Student: The target is the cytochrome b5 heme-binding domain of human neudesin: VRLFTEEELARYGGEEEDQPIYLAVKGVVFDVTSGKEFYGRGAPYNALTGKDSTRGVAKMSLDPADLTHDTTGLTAKELEALDEVF

The starting nanobody, numbered sequentially along its chain, is: EVQLLESGGGEVQPGGSLRLSCAASGFEGGIYDLHWYRQAPGKQREWVSTIFDEGHMYYAESVKGRFTISRDNAKNTLYLQMSSLRAEDTAVYYCARLLLRRLIPFVWGQGTLVTVKP

This is the structural model for those sequences.
């Protein structure tokens, strides 16, 4: 099991073509490199990469306020839907 | 099973307009972001436009001001209104869906060809 600091994870936000692309949900890092057409540089979901994007994934939102791990105010339905990731 | 079917492609003169449609069927329920991509001959498939579930719309720089994405939820149909078409817009256009919470699984349509004749 490899642990990432916030700084280390930030390196995998799709800026370098020869690096994998990662994002974290509920503290678990996922490799989304196979979806680079959606997560890579210039792609719509790039803003979620390189960080813990639990809130943005739960809400299906790319609003800047939702690009965070903070689950404050999420509905039970949104929290339950996070299980779909796993 | 979710299926996406594009239509509306064809031949058009430079400066002309076309409206593409993407009919979606087999949705399991839930809320989805919908996308247009395109692939010109010999090139990688590139992102064109996205309409997010909350209604926000985003465009690649190369099409801003010329293309408009929209959807009709009652008909489960995604649209791309293209105007001021140029030769470099010639490509097979694909619609795509990604359920963000599943992160990777995505669905593509079969594509519709747009040719802008010089």
């Amino acid at each position: 099991v490899r642990l990432f600091t916030e700084e280390e994870l930030a390196r995998y936000g799709g800026e370098e073509e020869d690096q994998p692309i990662y994002l974290a949900v509920k503290g678990v890092v996922f490799d989304v490199t196979s979806g680079k057409e959606f997560y890579g540089r210039g792609a719509p979901y790039n803003a979620l990469t390189g960080k813990d994007s639990t809130r943005g994934v739960a809400k299906m939102s790319l609003d800047p306020a939702d690009l965070t791990h903070d689950t404050t105010g999420l509905t039970a339905k949104e929290l339950e839907a996070l299980d779909e990731v796993f | 099973e979710v299926q996406l079917l594009e239509s509306g492609g064809g031949e058009v003169q430079p400066g002309g307009s076309l409206r593409l449609s993407c009919a979606a069927s087999g949705f399991e329920g839930g809320i989805y972001d919908l996308h247009w991509y395109r692939q010109a001959p010999g090139k990688q498939r590139e992102w064109v436009s996205t309409i997010f579930d909350e209604g926000h719309m985003y465009y690649a720089e190369s099409v801003k001001g010329r293309f408009t994405i929209s959807r009709d939820n009652a008909k489960n149909t995604l649209y791309l209104q293209m105007s001021s078409l140029r030769a470099e817009d010639t490509a097979v256009y694909y619609c795509a869906r990604l359920l963000l919470r599943r992160l990777i699984p995505f669905v593509w349509g079969q594509g519709t060809l747009v040719t802008v004749k010089p």

All structures here are computed rather than measured, and the effect of each substitution is inferred from how the predicted interface scores.

What does L100M do in the binder's CDR3?

Tutor: It ranks about level with the start, which remains the running best. Both side chains lie against the target's Tyr45, Leu48 and Met60, and methionine trades target Val57 for Leu62. This largely hydrophobic patch seems to accept either medium-sized, nonpolar residue.

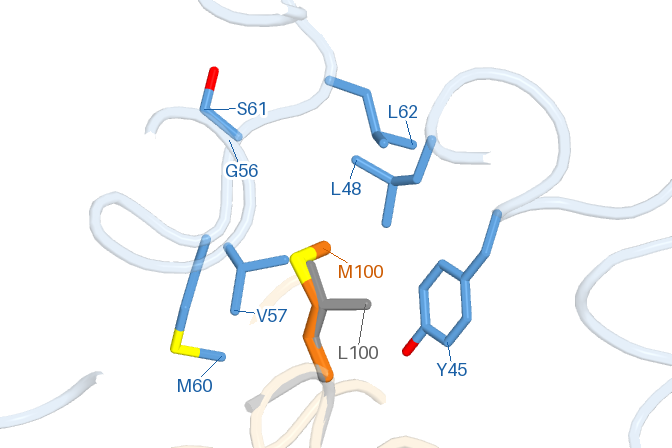
L100M, with the old side chain gray, the new one orange, and target residues including Tyr45, Leu48 and Met60 blue. These views use one predicted model apiece and draw its polar contacts as dashes; only those that persist from model to model count as bonds in the text.

Student: What about R101Y with F106L?

Tutor: Predicted affinity is lower, so neither is kept. Tyr101 still touches the target's Met60, Ala81 and Glu84, but the hydrogen bonds that Arg101 makes to the target backbone at Ala58 and Val85 disappear. Leu106 stays against target Phe38. The lost bonds are a plausible cause, though this step cannot separate the substitutions.

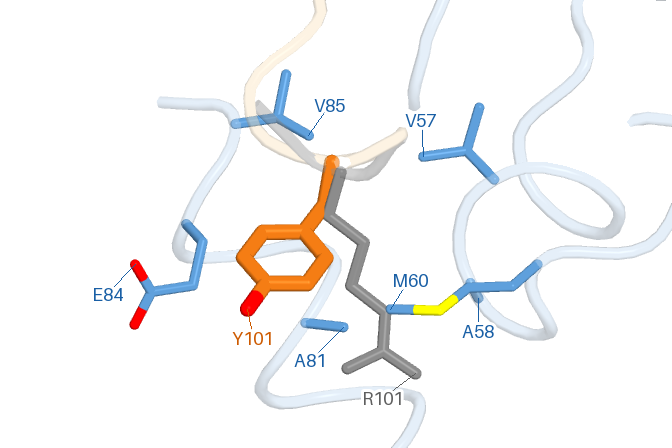
R101Y beside target Ala58, Met60, Ala81, Glu84 and Val85.

Student: How do D33Y, H35W and R101L fare together?

Tutor: They rank far lower and are dropped. In the running best, Asp33 and His35 of CDR1 hydrogen-bond to target Tyr45, while Arg101 holds the target backbone. All of these polar side chains are replaced, but the variant's placement is too uncertain to say what the new ones touch.

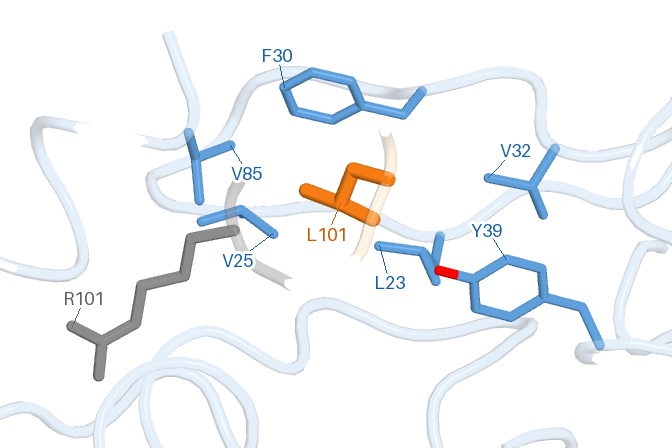
R101L, with the old binder laid onto the new pose, near target Phe30, Val32 and Tyr39.

Student: And L99H with I104L?

Tutor: This is a far better predicted binder and becomes the running best. Leu99 only grazes the target's Met60 and Glu84, whereas His99 rests against Met60. Leu104 keeps isoleucine's contact with target Val32. Nearby, binder Arg101 gains a salt bridge to target Glu84, so the pair may help by seating CDR3 more favorably.

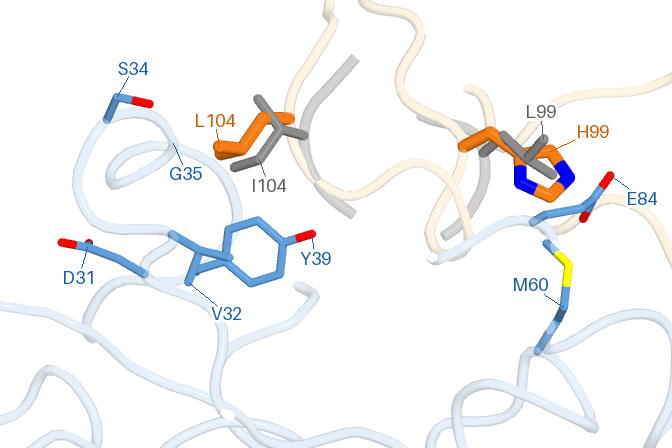
L99H and I104L with target Val32, Met60 and Glu84.

Student: From there, what follows from D53T, H56R and P105D?

Tutor: The design is inferior by the score and is set aside. Arg56 forms salt bridges with the target's Asp63 and Asp66, but comes near its positively charged Lys59 and gives up histidine's hydrogen bond to the Met60 backbone. Binder position 53 still only brushes the target, and 105 makes no lasting contact. Binder Tyr58 and Leu98 also lose hydrogen bonds, so the losses may outweigh the new charge pairs.

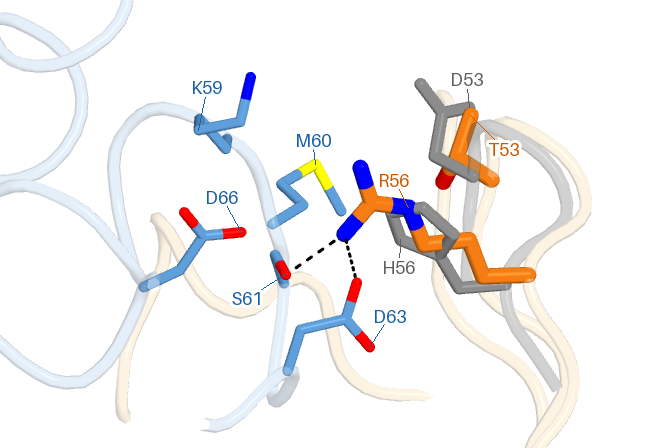
H56R and D53T near target Lys59, Met60, Asp63 and Asp66.

Student: What happens with A96L, L100W and R101F?

Tutor: They are expected to reduce affinity greatly, and the running best stands. Leu96 still meets target Phe38, while both new aromatic residues reach the target's Leu23 and Tyr39. Arg101's backbone bonds and its salt bridge to target Glu84 are gone. The added hydrophobic contact apparently cannot make up for a rearranged loop without that polar anchor.

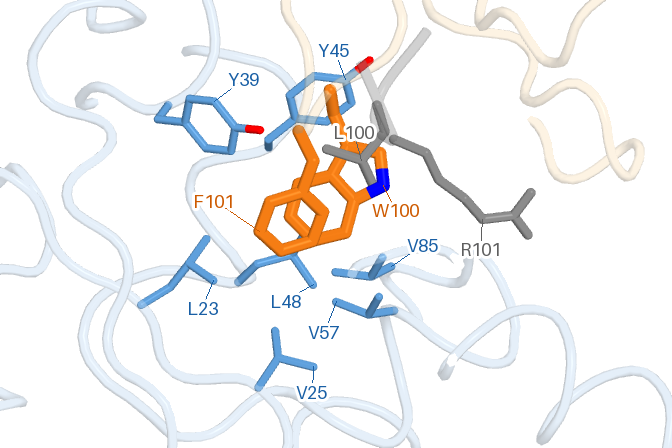
R101F and L100W, with the old binder laid onto the new pose, among target Leu23, Tyr39 and Val57.

Student: What about F52I alone?

Tutor: It ranks slightly higher and is carried forward. In CDR2, Phe52 spans the target's Tyr45, Met60, Ser61 and Leu62, whereas Ile52 touches only Met60. Some hydrogen bonds elsewhere go too, so the contacts do not readily explain the gain. The aromatic ring does appear dispensable.

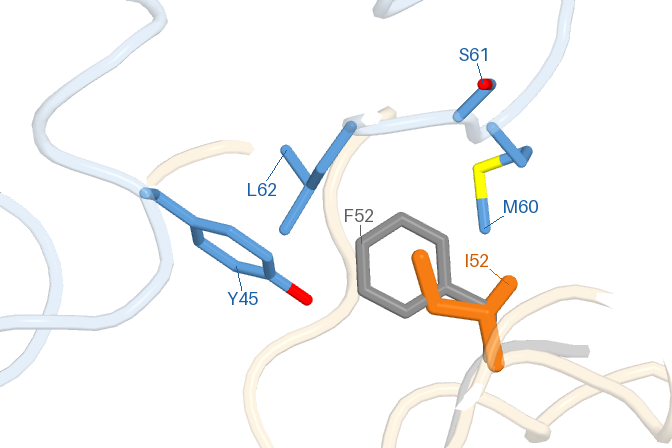
F52I beside target Tyr45, Met60, Ser61 and Leu62.

Student: How does the step with H56R, L98T and F106V turn out?

Tutor: Predicted affinity is slightly higher, making this the running best. His56 simply leans on target Ser61; Arg56 adds hydrogen bonds to the target's Ser61 and Lys59 backbone and a salt bridge to its Asp63, despite the lysine's like charge. Thr98 swaps leucine's packing against target Tyr39 and Tyr45 for a hydrogen bond to Tyr45, and both Thr98 and Val106 touch target Phe38. H56R also appears in an earlier losing combination, so its own contribution is uncertain.

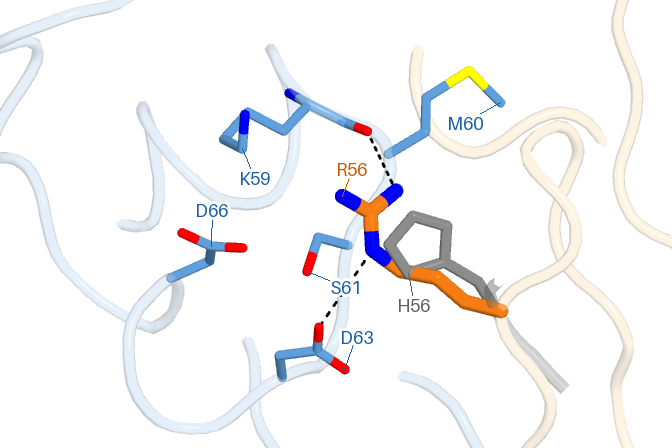
H56R with target Lys59, Ser61 and Asp63.

Student: What does D33Y do by itself?

Tutor: It gives a far poorer predicted binder and is discarded. Asp33's hydrogen bond to target Tyr45 is replaced by a ring lying against the target's Tyr45, Met60 and Leu62 and bonding to the Met60 backbone. Binder Arg56 also loses its salt bridge. With the substitution isolated, this suggests that a small polar partner for Tyr45 suits the site, and that a bulky ring disturbs its neighbors.

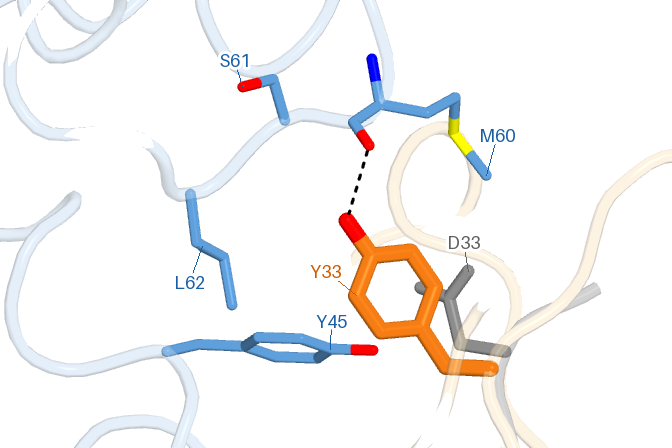
D33Y beside target Tyr45, Met60 and Leu62.

Student: And D53L with R56T?

Tutor: The ranking is essentially unchanged, so the running best stays. Leu53 gains contact with target Met60, while Thr56 loses all of arginine's interactions with the target's Lys59, Ser61 and Asp63. Either the gain offsets the loss, or neither matters much.

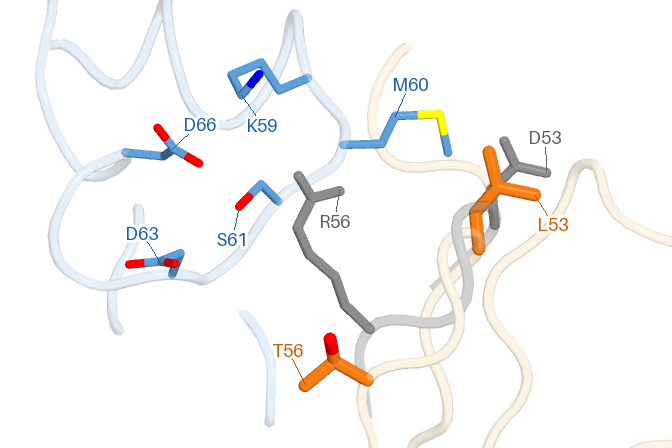
R56T and D53L near target Lys59, Met60, Ser61 and Asp63.

Student: What comes of I52L with L100M?

Tutor: The pair is superior by the score, and both are kept. Leu52 retains target Leu62 but leaves Met60, while Met100 adds Leu62 to its hold on the target's Tyr45, Leu48 and Met60. Binder His35 and Thr98 gain packing against target Pro44 and Tyr45, respectively. Since L100M alone is neutral in the starting design, the benefit may come from Leu52 or from how the two fit around Leu62.

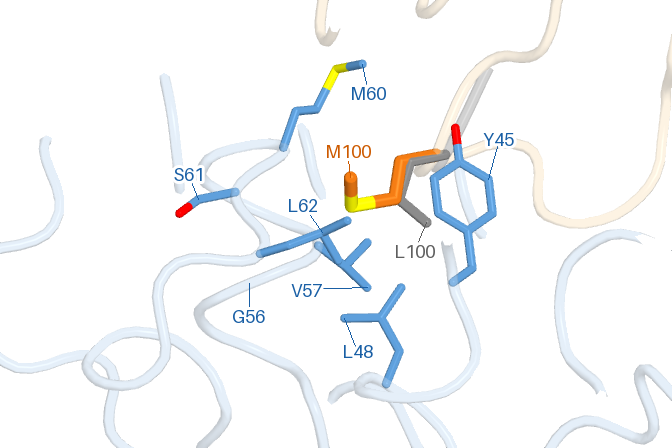
L100M among target Tyr45, Leu48, Met60 and Leu62.

Student: How about M100Y and L103V?

Tutor: That design ranks lower and is not kept. Tyr100 preserves methionine's contacts and adds hydrogen bonds to the target backbone at Gly56 and Ser61. Val103, however, shifts to the target's Val32 and Ser34, losing leucine's contacts with its Phe30 and Val85 and a backbone bond to its Tyr39. The shorter side chain may not reach that hydrophobic patch, or the tyrosine may displace the loop.

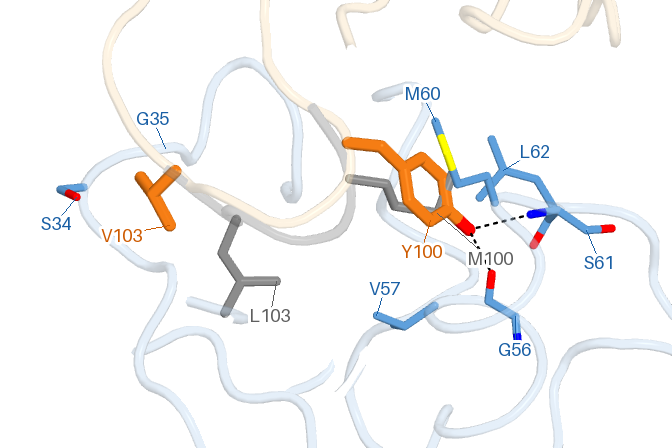
M100Y and L103V with target Ser34, Gly56, Met60 and Ser61.

Student: What is the effect of G29V with M100L?

Tutor: Predicted affinity is about the same, and the running best is retained. Like glycine, Val29 has no stable contact with the target. Leu100 exchanges the target's Leu62 for its Tyr39 and Val57, again suggesting that leucine and methionine are nearly interchangeable here.

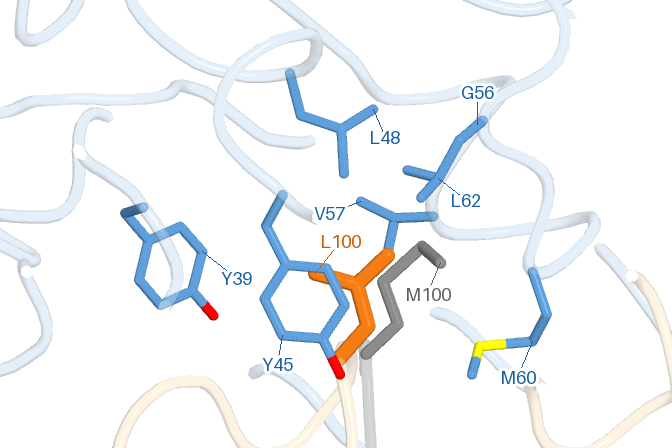
M100L among target Tyr39, Tyr45, Val57 and Leu62.

Student: And G29V alone?

Tutor: It is slightly inferior by the score, so glycine stays. Position 29 still does not engage the target. Contacts shift elsewhere, with binder Thr98 no longer packed against target Tyr45, for example, but no direct interaction explains the small decline.

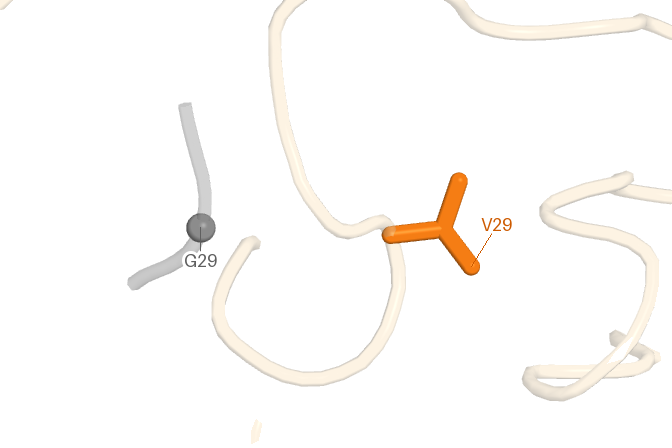
G29V, with the old binder laid onto the new pose and no target residue close enough to draw.

Student: What about G29V together with E54S and P105D?

Tutor: These are expected to enhance affinity, and all three enter the running best. Glu54 only skims target Met60, whereas the small Ser54 sits against it and hydrogen-bonds to its backbone. Binder residues 52, 53 and 56 gain contacts too, although Arg101 loses some backbone bonds. Neither Val29 nor Asp105 steadily touches the target. A closer fit of CDR2 is a reasonable inference, but serine's share is not isolated.

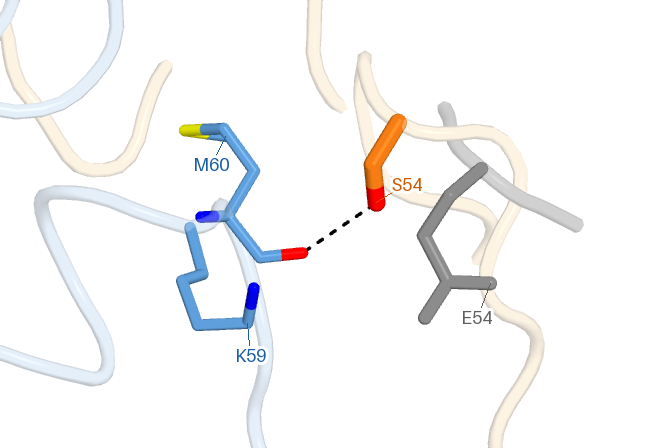
E54S beside target Lys59 and Met60.

Student: How do H35M, T98L and R102Y compare with that?

Tutor: They make a poorer predicted binder and are left out. Met35 touches the same target residues as histidine: Phe38, Pro44 and Tyr45. Leu98 cannot make threonine's hydrogen bond to Tyr45, and Tyr102 replaces a salt bridge to target Glu84 with simple packing. Losing these polar interactions probably contributes.

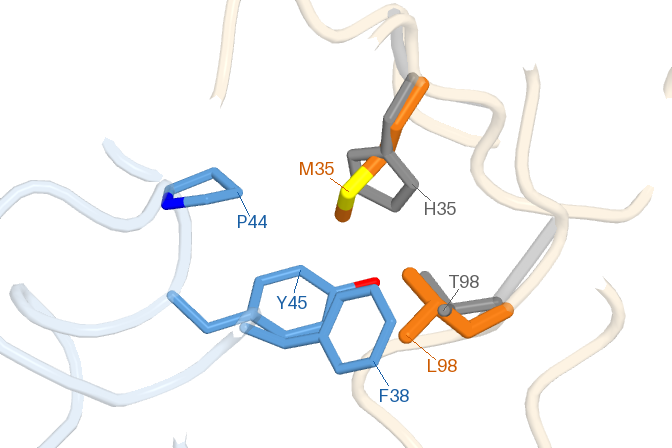
H35M and T98L with target Phe38, Pro44 and Tyr45.

Student: What do Y58V, H99L and L103F do?

Tutor: They rank about even with the running best and are not adopted. Val58 loses tyrosine's hydrogen bonds to the target's Leu62 and Asp63, and Leu99 keeps the contact with target Met60. Phe103 extends from target Phe30 to its Leu23, Val25, Val32 and Val85. Fuller coverage of that hydrophobic patch may compensate for the loss in CDR2.

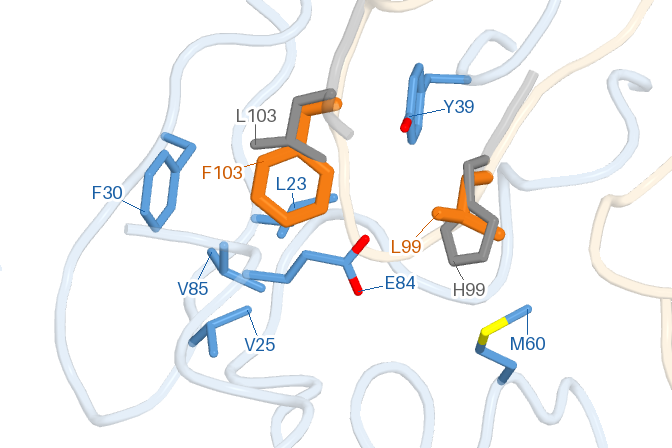
L103F and H99L near target Leu23, Val25, Phe30, Met60 and Val85.

Student: Which design is best overall?

Tutor: It is the one from the step with G29V, E54S and P105D: EVQLLESGGGEVQPGGSLRLSCAASGFEVGIYDLHWYRQAPGKQREWVSTILDSGRMYYAESVKGRFTISRDNAKNTLYLQMSSLRAEDTAVYYCARTHMRRLLDVVWGQGTLVTVKP

It carries G29V, F52L, E54S, H56R, L98T, L99H, L100M, I104L, P105D and F106V. It ranks far higher than the start and its interface is confidently predicted, though real binding is unknown.

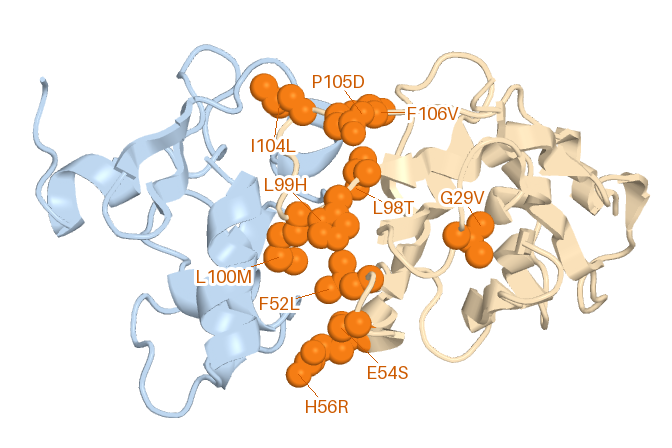
The final complex, with the target pale blue, the binder pale orange and side chains that differ from the start as orange spheres.

Student: So what does this target want from a binder?

Tutor: The predictions favor modestly sized hydrophobic side chains framed by specific polar contacts. Around target Tyr45, they favor hydrogen bonds from the binder's Asp33 and Thr98, with His35 alongside and methionine or leucine at 100. Target Phe38 is covered by the binder's Tyr37, Ala96, Val106 and Trp108, and target Glu37 pairs with binder Arg45, although the framework contacts are never varied.

At target Glu84, the favored design has arginines at 101 and 102, with Arg101 also bonding to the target backbone. Binder positions 103 and 104 offer leucines to the target's Phe30 and Val32, and His99 rests on its Met60; the largest predicted gain comes with His99 and Leu104 together. Along target Lys59 to Asp63, the favored CDR2 has an aliphatic residue at 52 and hydrogen-bonding side chains at 54, 56 and 58, though the latter two can be replaced in some combinations.

The clearest thing to avoid is tyrosine at 33. Every design that replaces Arg101, puts an aromatic ring at 100 or shortens 103 to valine also ranks lower, always alongside other substitutions. On this surface, the predictions favor preserving the polar anchors at 33 and 101 over adding bulk for extra contact.